# Antibody Fv substitutions against a Bradyrhizobium acyl dehydratase

Target, acyl dehydratase from Bradyrhizobium: MLTDHCFKVGQRLTRPGPPLTLQAFTDFGALLGTDAPIHNDAAYAAKTQYGTVISQGPLLLACYETWLCELFGEATWSRTGRLTAKFLDPARIGETVTLEMVVGETVEGRAHFEVRVVCGERLLALGSAAIDLQ

Starting antibody Fv, each chain numbered sequentially as shown: VH: QVKLVQSGAEVKKPGASVKVSCKASGYTFTNYEIAWVRQAPGQGLEWIGEIVPGHDYKNYAQKFQGRATMTADTSTSTVYMELSSLRSEDTAVYYCARENLAYPYLAVWGQGTTVTVSS VL: DIQMTQSPSSLSASVGDRVTITCQASQDIKAYLNWYQQKPGKAPKLLIYYTSKLQSGVPSRFSGSGSGTDYTFTISSLQPEDIATYYCQQQNFDPITFGGGTKVEIK

Predicted structure:
Amino acid sequence: MLTDHCFKVGQRLTRPGPPLTLQAFTDFGALLGTDAPIHNDAAYAAKTQYGTVISQGPLLLACYETWLCELFGEATWSRTGRLTAKFLDPARIGETVTLEMVVGETVEGRAHFEVRVVCGERLLALGSAAIDLQ
Amino acid sequence: QVKLVQSGAEVKKPGASVKVSCKASGYTFTNYEIAWVRQAPGQGLEWIGEIVPGHDYKNYAQKFQGRATMTADTSTSTVYMELSSLRSEDTAVYYCARENLAYPYLAVWGQGTTVTVSS
Amino acid sequence: DIQMTQSPSSLSASVGDRVTITCQASQDIKAYLNWYQQKPGKAPKLLIYYTSKLQSGVPSRFSGSGSGTDYTFTISSLQPEDIATYYCQQQNFDPITFGGGTKVEIK
Repeated sequence: MLTDHCFKVGQRLTRPGPPLTLQAFTDFGALLGTDAPIHNDAAYAAKTQYGTVISQGPLLLACYETWLCELFGEATWSRTGRLTAKFLDPARIGETVTLEMVVGETVEGRAHFEVRVVCGERLLALGSAAIDLQ
Repeated sequence: QVKLVQSGAEVKKPGASVKVSCKASGYTFTNYEIAWVRQAPGQGLEWIGEIVPGHDYKNYAQKFQGRATMTADTSTSTVYMELSSLRSEDTAVYYCARENLAYPYLAVWGQGTTVTVSS
Repeated sequence: DIQMTQSPSSLSASVGDRVTITCQASQDIKAYLNWYQQKPGKAPKLLIYYTSKLQSGVPSRFSGSGSGTDYTFTISSLQPEDIATYYCQQQNFDPITFGGGTKVEIK
């Protein structure tokens, strides 16, 4: 049971982000209707300020949902979970990103986390997650 | 130690613009949001907007859309808030504050900058 | 925007009195409610976050409670240094919004 984890305030948790491939962006876009050409058309993307295909922001958030489900259980996440983020800089095709969480205070049985997606020194997304502990 | 130090008081005429600065120290400047909140004399607190310094993220209250502009200079760890087309109703103390990420509360505040708009 | 209705707008009490301030949100804010203290000429100071959690260094005479749309801030034994204006602030909805404030004075 993943809820047996002992977390300390300030503890930093990390994991590799998803593969940032054209196939991943295309599949995500088709599934959720986020298929603007900036995410899946190399010729179009080459003409933009980014010069290349970029990830959908929600793709990165889905990885956090998967992570939190692994830690605390899918039912608990689905019933009580909250995840918010601000997308500061796009994740580009081929980049390697890291998902970070920092354990915040648990108040009245509700755990809170800082959420950051990073690529080297670049901060790509910034947000928070919360979940009720049983 | 997280600290926010703001620029000094300003007196402006209606129709002018004002630019208030907020210098941050004691933390990674580009990793947190800075909010701007104002307080007219004898009145409560009013959120203006927020910025993540060093990034293209800014969010303004609808009332200030088109008049407020937030910018940041990462080389000096300073956020700026510019308010244009000033009116007497814009007379207030303007505060910057750093938002806590896990719980978005405003724990660290600048000392405030008094802006007076007189006709 | 979420409206925050704070009561009373002012009060006077004696040193040692229990002081209670209420804050009502126009919608369920799911306990994402903070309380700030502001002294004249100074920036607001966070006292309580997430309804009931005291910020580090805040005296235990300050407390908060509530749920849904109705929240309460209490000073169990009013001290002279507690003369200030107190504000609630919700953080469940964008934009964040503040109550109108409660000015607390000593008789």

The structures and the binding effects described here all come from computed predictions; none was measured in a laboratory.

## Trial 1: light-chain T51A

Light-chain Thr51 sits in CDR-L2. How does replacing it with alanine compare with the starting design, the first incumbent?

Result: T51A ranks about the same, with no predicted gain or loss, so the incumbent stays. Neither Thr51 nor Ala51 makes a steady contact with the target. Removing a small polar group that touches nothing probably costs little.

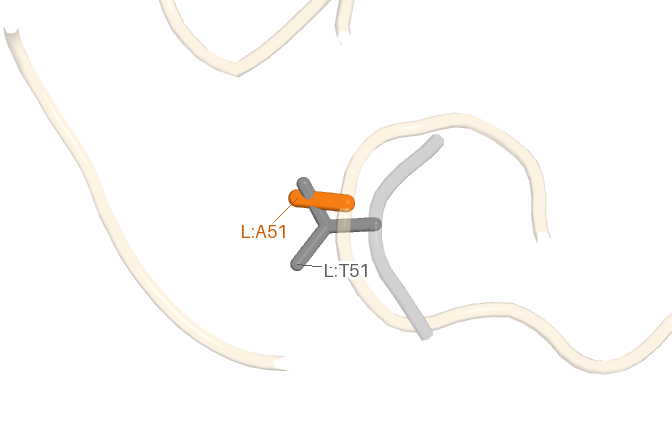
Light-chain T51A, with the old side chain in gray and the new one in orange; no target residue, which would be blue, is close enough to be drawn. Throughout, dashed lines are the polar contacts of just the one model drawn; only those that persist from model to model count as bonds in the text.

## Trial 2: heavy-chain D56N + light-chain N92D

One substitution is in CDR-H2, the other in CDR-L3. What does the pair do?

Result: the pair ranks better and becomes the new incumbent. Light-chain Asn92 hydrogen-bonds to target Arg82; Asp92 bonds to it through its backbone and adds a salt bridge. An acid facing a basic arginine is a likely contributor. Heavy-chain residue 56 makes only slight contact with target Leu88 before and after. The two changes were not tried separately, so the predicted gain belongs to the pair.

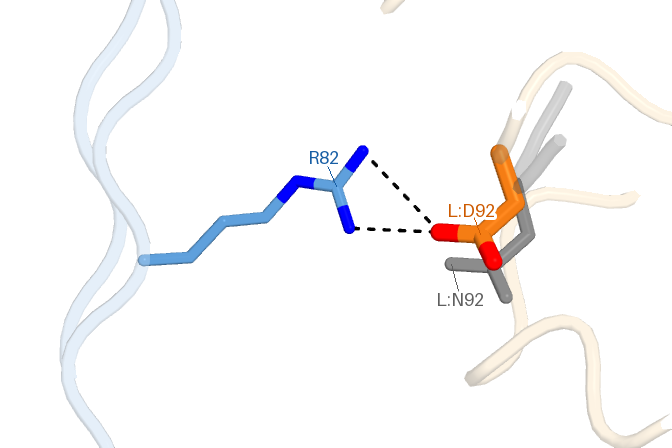
Light-chain N92D beside target Arg82.

## Trial 3: heavy-chain Y32S

Heavy-chain Tyr32 lies in CDR-H1. What follows when serine takes the place of this aromatic residue?

Result: Y32S is expected to be a weaker binder, and the incumbent is kept. Tyr32 touches target Glu114 and Arg116 lightly; Ser32 reaches neither and only brushes target Leu126. Heavy-chain Ala102 also loses its contact with target His112. Several light-chain hydrogen bonds appear, yet they do not rescue the ranking. Serine is probably too small to fill the space tyrosine occupies.

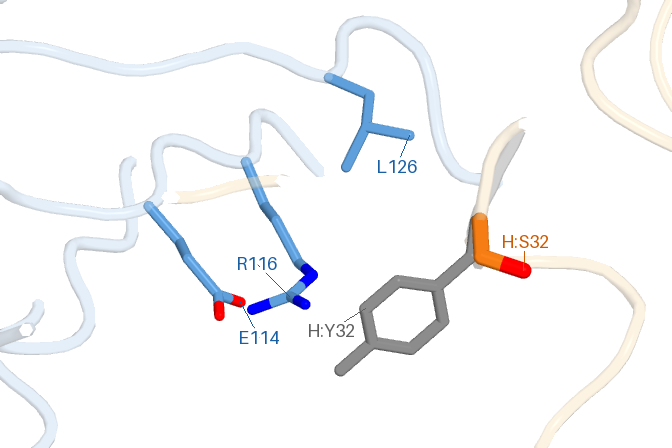
Heavy-chain Y32S with target Glu114, Arg116 and Leu126.

## Trial 4: light-chain P95V

Light-chain Pro95 is in CDR-L3. Does valine change the outlook there?

Result: P95V ranks level with the incumbent, which remains in place. Neither Pro95 nor Val95 has a steady target contact. Elsewhere, light-chain Ser52 gains a hydrogen bond to target Glu108 and light-chain Phe93 comes to rest against target Thr84, but these additions bring no predicted gain. The position itself appears tolerant, plausibly because it does not meet the target.

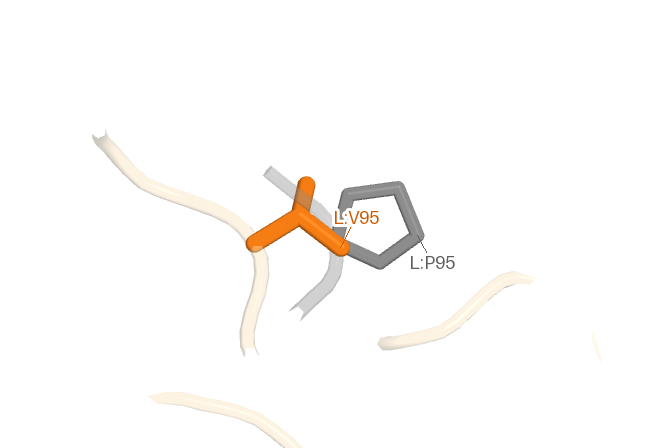
Light-chain P95V, with no target residue close enough to be drawn.

## Trial 5: heavy-chain L101G + light-chain D94V

This trial changes CDR-H3 and CDR-L3 together. What happens to the predicted binding?

Result: a large predicted loss; the incumbent stands. Heavy-chain Leu101 rests against target Glu114 and Gly127, whereas Gly101 makes only slight contacts. Light-chain Asp94 forms a salt bridge with target Lys86, and Val94 has no steady contact at all. One substitution removes a greasy side chain and the other a negative charge, so either could hurt. The trial cannot say which matters more.

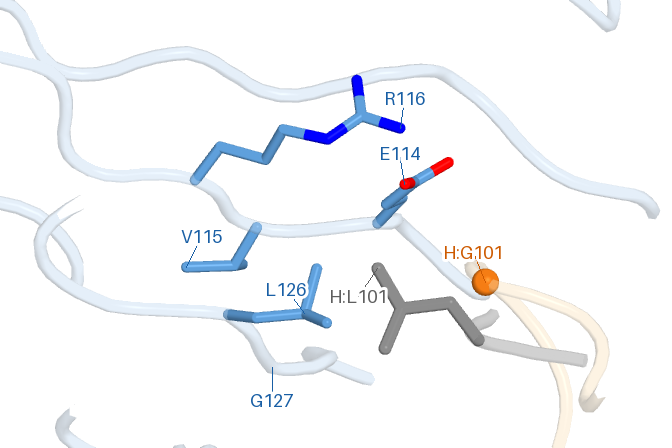
Heavy-chain L101G with target Glu114, Val115, Arg116, Leu126 and Gly127.

## Trial 6: heavy-chain Y57E + light-chain S52D

Both substitutions put an acid into a second CDR loop, one on each chain. How does the pair fare?

Result: the pair ranks far worse, leaving the incumbent unchanged. Heavy-chain Tyr57 lies against target Lys86 and Leu88, while light-chain Ser52 lightly touches target Val107 and Glu108. The prediction offers no trustworthy placement for the new pair, so its contacts cannot be read. Asp52 would bring negative charge near acidic Glu108, and Glu57 would give up an aromatic surface beside Leu88. Those are possible reasons, not separable ones.

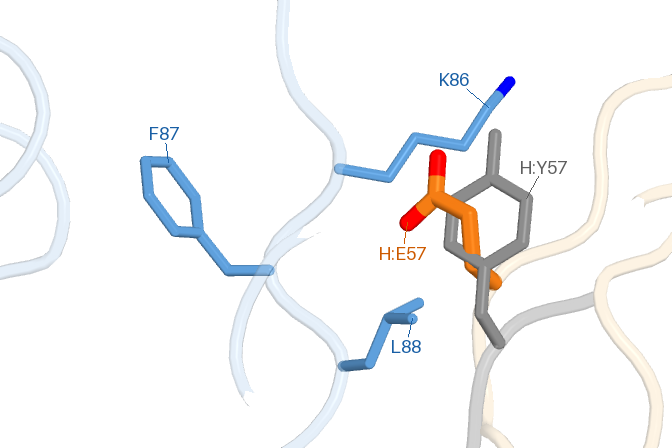
Heavy-chain Y57E with target Lys86, Phe87 and Leu88.

## Trial 7: heavy-chain Y103R + light-chain Y32W

Here a CDR-H3 tyrosine becomes arginine and a CDR-L1 tyrosine becomes tryptophan. Is the pair an improvement?

Result: it is expected to be a much weaker binder, and the incumbent holds. Heavy-chain Tyr103 hydrogen-bonds to target His112 and to the backbones of target Glu105, Val107 and Arg110. Light-chain Tyr32 hydrogen-bonds to His112 and lies against Arg82. No reliable arrangement is predicted for the new pair. Arg103 would add positive charge near Arg110, a plausible problem, but the tryptophan's share is unknown.

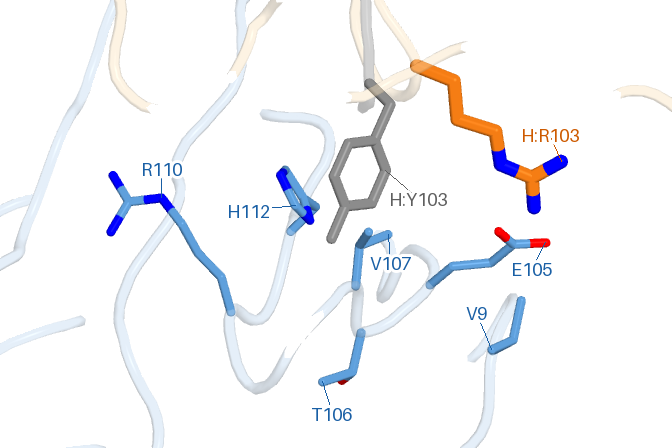
Heavy-chain Y103R with target Val9, Glu105, Thr106, Val107, Arg110 and His112.

## Trial 8: light-chain Y50K

Light-chain Tyr50 belongs to CDR-L2. Can lysine replace it?

Result: Y50K ranks far worse alone, and the incumbent is retained. Tyr50 rests on target Val107 and His112 and hydrogen-bonds to target Arg110. With Lys50, the model finds no dependable pose. Lysine has no aromatic ring and puts a positive charge near Arg110, which probably repels it.

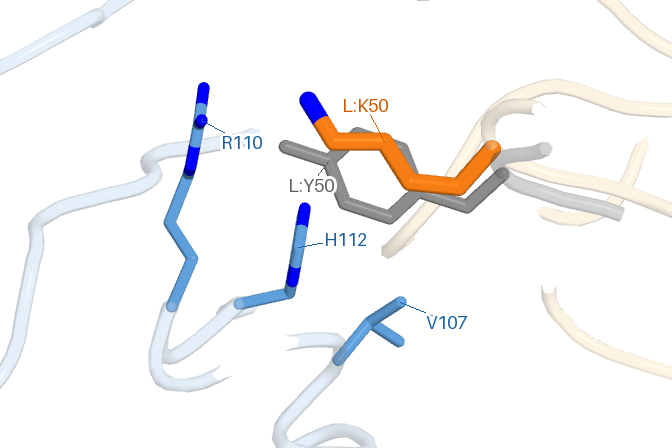
Light-chain Y50K with target Val107, Arg110 and His112.

## Trial 9: heavy-chain A102Y

Heavy-chain Ala102 is a small residue in CDR-H3. What does a tyrosine do in its place?

Result: a large predicted loss, so the incumbent stays. Ala102 sits against target His112; Tyr102 instead lies against target Val9, Gly10, Val102 and Gly104. Heavy-chain Val52 loses its contact with target Leu126, and heavy-chain Leu101 loses Gly127. The bulky ring probably does not fit where alanine does, and its own new contacts fail to compensate.

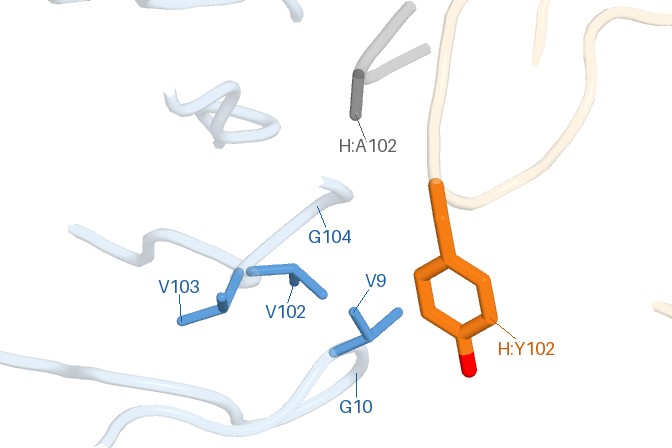
Heavy-chain A102Y, with the old binder laid onto the new pose, and target Val9, Gly10, Val102, Val103 and Gly104.

## Trial 10: light-chain K53D

Light-chain Lys53 is in CDR-L2. What is the effect of reversing its charge?

Result: K53D is expected to be a far weaker binder and does not displace the incumbent. Residue 53 touches target Val107 both before and after, so its own listed contact does not explain the drop. Heavy-chain contacts with target Arg116, Leu126 and His112 disappear. A likely reason is that Asp53 places negative charge near acidic target residues such as Glu105 and Glu108.

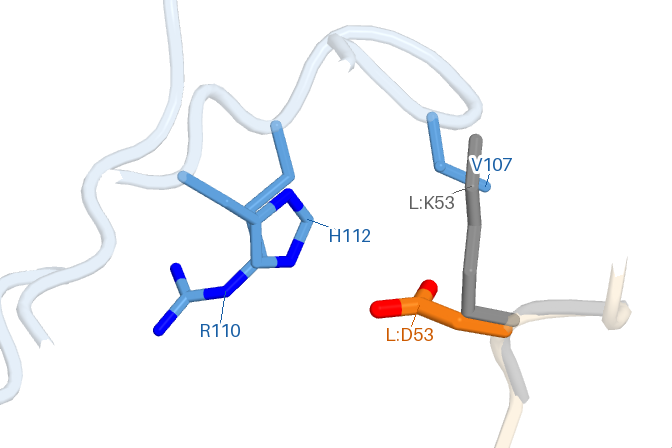
Light-chain K53D, with the old binder laid onto the new pose, and target Val107, Arg110 and His112.

## Trial 11: heavy-chain N31Y + heavy-chain Y103R

These substitutions fall in CDR-H1 and CDR-H3. How does this combination rank?

Result: far worse, and the incumbent remains. Asn31 makes a backbone hydrogen bond to target Arg116; Tyr31 replaces it with contacts to Arg116 and Leu123. Arg103 loses all of Tyr103's hydrogen bonds and only skims target Val9 and Glu105. That loss is a plausible cause, since Y103R also featured in the poor pair of trial 7, but it has not been tested alone.

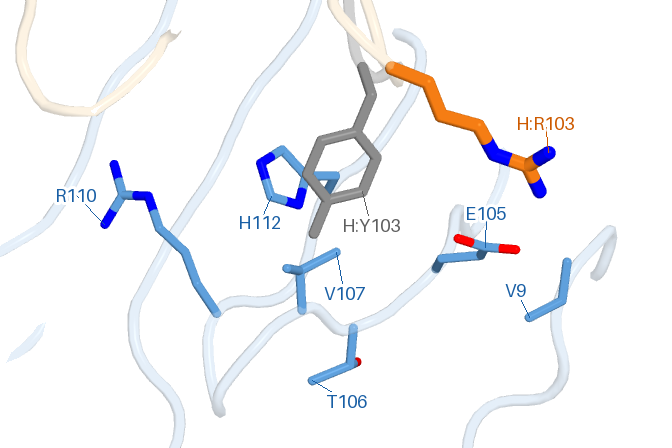
Heavy-chain Y103R with target Val9, Glu105, Thr106, Val107, Arg110 and His112.

## Trial 12: heavy-chain Y103P

Heavy-chain position 103 is now changed by itself, from tyrosine to proline. Where does that leave the design?

Result: Y103P ranks better and becomes the new incumbent. Pro103 gives up every hydrogen bond Tyr103 made, keeping contact with target Glu105 and His112. Meanwhile heavy-chain Tyr32 gains a hydrogen bond to target Glu114, and Asn31 comes to lie against target Arg116. Proline is compact, uncharged and rigid, which may suit this loop, though the contacts alone do not settle why it ranks higher.

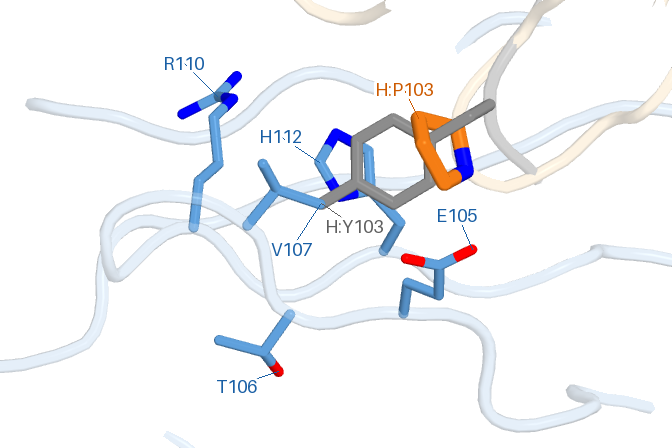
Heavy-chain Y103P with target Glu105, Thr106, Val107, Arg110 and His112.

## Trial 13: heavy-chain N31L

Does a greasy leucine at this CDR-H1 position alter the new incumbent's standing?

Result: N31L ranks about the same, so the incumbent is kept. Asn31's backbone hydrogen bond to target Arg116 goes, and Leu31 rests against target Leu123 instead. Heavy-chain Tyr32 also loses its contacts with target Glu114. The greasy contact with Leu123 may offset some of what is lost.

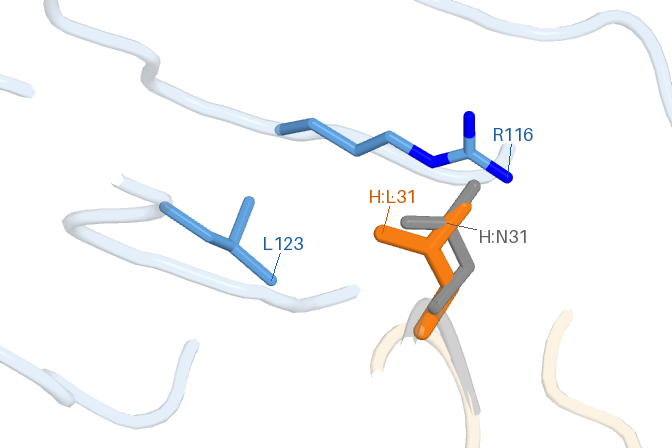
Heavy-chain N31L with target Arg116 and Leu123.

## Trial 14: light-chain S52T

Light-chain Ser52, in CDR-L2, becomes threonine. Is there a difference?

Result: no predicted change, and the incumbent stays. Ser52 only lightly touches target Glu108, while Thr52 hydrogen-bonds to it. Both residues are small, neutral and carry a hydroxyl, which probably explains the tolerance; the extra bond earns no better rank.

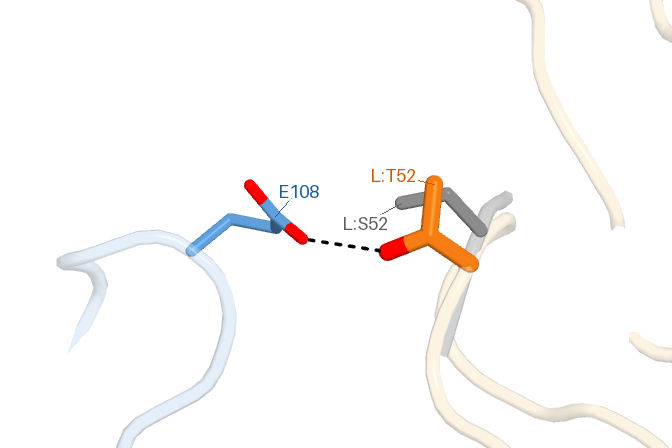
Light-chain S52T with target Glu108.

## Trial 15: light-chain K53R

What if light-chain Lys53 keeps its positive charge but becomes arginine?

Result: K53R ranks level with the incumbent, which is not replaced. Lys53 touches target Val107. Arg53 keeps that contact and adds a salt bridge with target Glu105 and a hydrogen bond to the backbone of target Thr106. Preserving the charge probably preserves the fit, but the contacts do not show why the additions bring no gain.

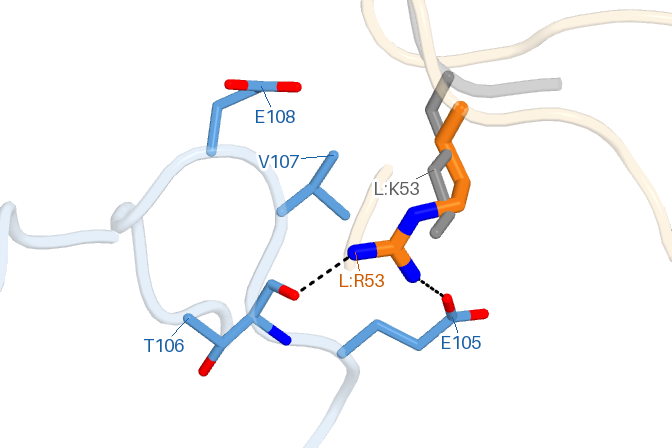
Light-chain K53R with target Glu105, Thr106, Val107 and Glu108.

## Trial 16: light-chain K30D

Light-chain Lys30 is in CDR-L1. What does an acid do here?

Result: K30D holds even with the incumbent, which stays. Lys30 has no steady target contact, whereas Asp30 forms salt bridges with target Arg82 and Arg110. Light-chain Tyr32 loses its hydrogen bond to Arg110, which may cancel part of the benefit of pairing opposite charges.

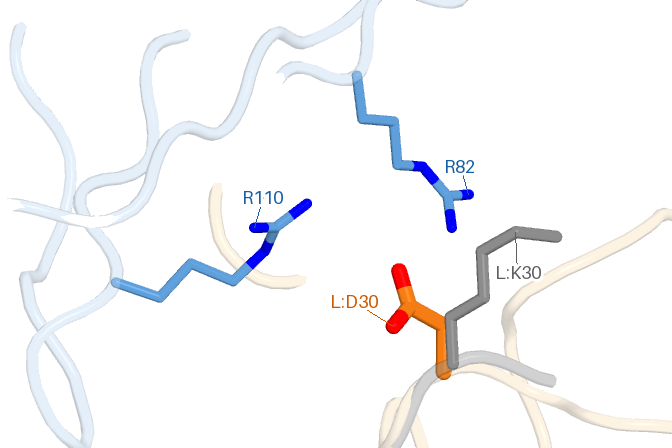
Light-chain K30D with target Arg82 and Arg110.

## Trial 17: light-chain A31N + light-chain K53R

Does a CDR-L1 asparagine change the picture when joined to K53R?

Result: the pair ranks about the same, and the incumbent is unchanged. Neither Ala31 nor Asn31 steadily contacts the target. Arg53 again bonds to target Glu105 and the backbone of Thr106 while touching Val107. Asn31 probably matters little because it meets nothing.

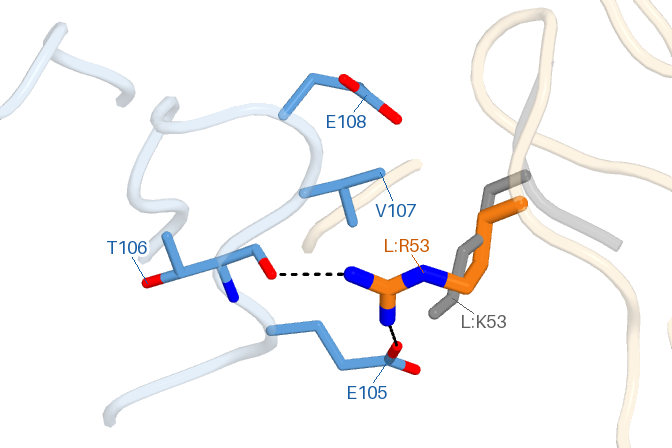
Light-chain K53R with target Glu105, Thr106, Val107 and Glu108.

## The best design overall

The best design is the incumbent set in trial 12, carrying heavy-chain D56N and Y103P with light-chain N92D. It ranks far better than the starting design, as a prediction.

Final antibody Fv: VH: QVKLVQSGAEVKKPGASVKVSCKASGYTFTNYEIAWVRQAPGQGLEWIGEIVPGHNYKNYAQKFQGRATMTADTSTSTVYMELSSLRSEDTAVYYCARENLAPPYLAVWGQGTTVTVSS VL: DIQMTQSPSSLSASVGDRVTITCQASQDIKAYLNWYQQKPGKAPKLLIYYTSKLQSGVPSRFSGSGSGTDYTFTISSLQPEDIATYYCQQQDFDPITFGGGTKVEIK

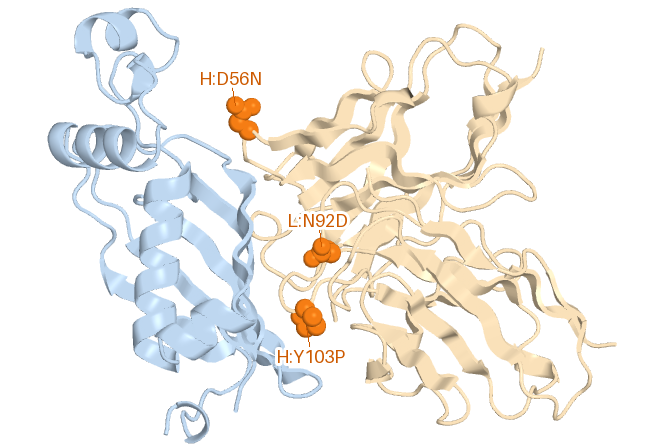
The whole final complex, target pale blue and binder pale orange, with the side chains that differ from the start as orange spheres.

## What this target wants from a binder

The predictions favor matching charge to a mixed surface. Near target Arg82 and Lys86, acids look suitable: light-chain Asp92 and Asp94 pair with them, as do heavy-chain Glu33 and Glu50 with Lys86, though the two glutamates were never varied and Asp92 and Asp94 were changed only in pairs. Near target Glu105, light-chain position 53 favors a positive side chain; lysine and arginine rank alike, while aspartate ranks far worse.

Aromatic residues are favored at heavy-chain 32 and light-chain 50, where serine and lysine, respectively, fare worse. Heavy-chain Tyr57 and light-chain Tyr32 also make broad contacts, but their replacements came only in pairs. Heavy-chain Leu101 and Val52 offer greasy surface to target Leu126; the evidence for Leu101 is shared with another substitution, and Val52 is untested.

In CDR-H3, the predictions favor a small residue at heavy-chain 102 and proline at 103. Bulk at 102 is best avoided, and arginine at 103 is suspect, though never isolated. Light-chain 52 accepts serine or threonine, while aspartate there remains doubtful. Finally, a new contact is no guarantee: several substitutions add hydrogen bonds or salt bridges without any predicted gain.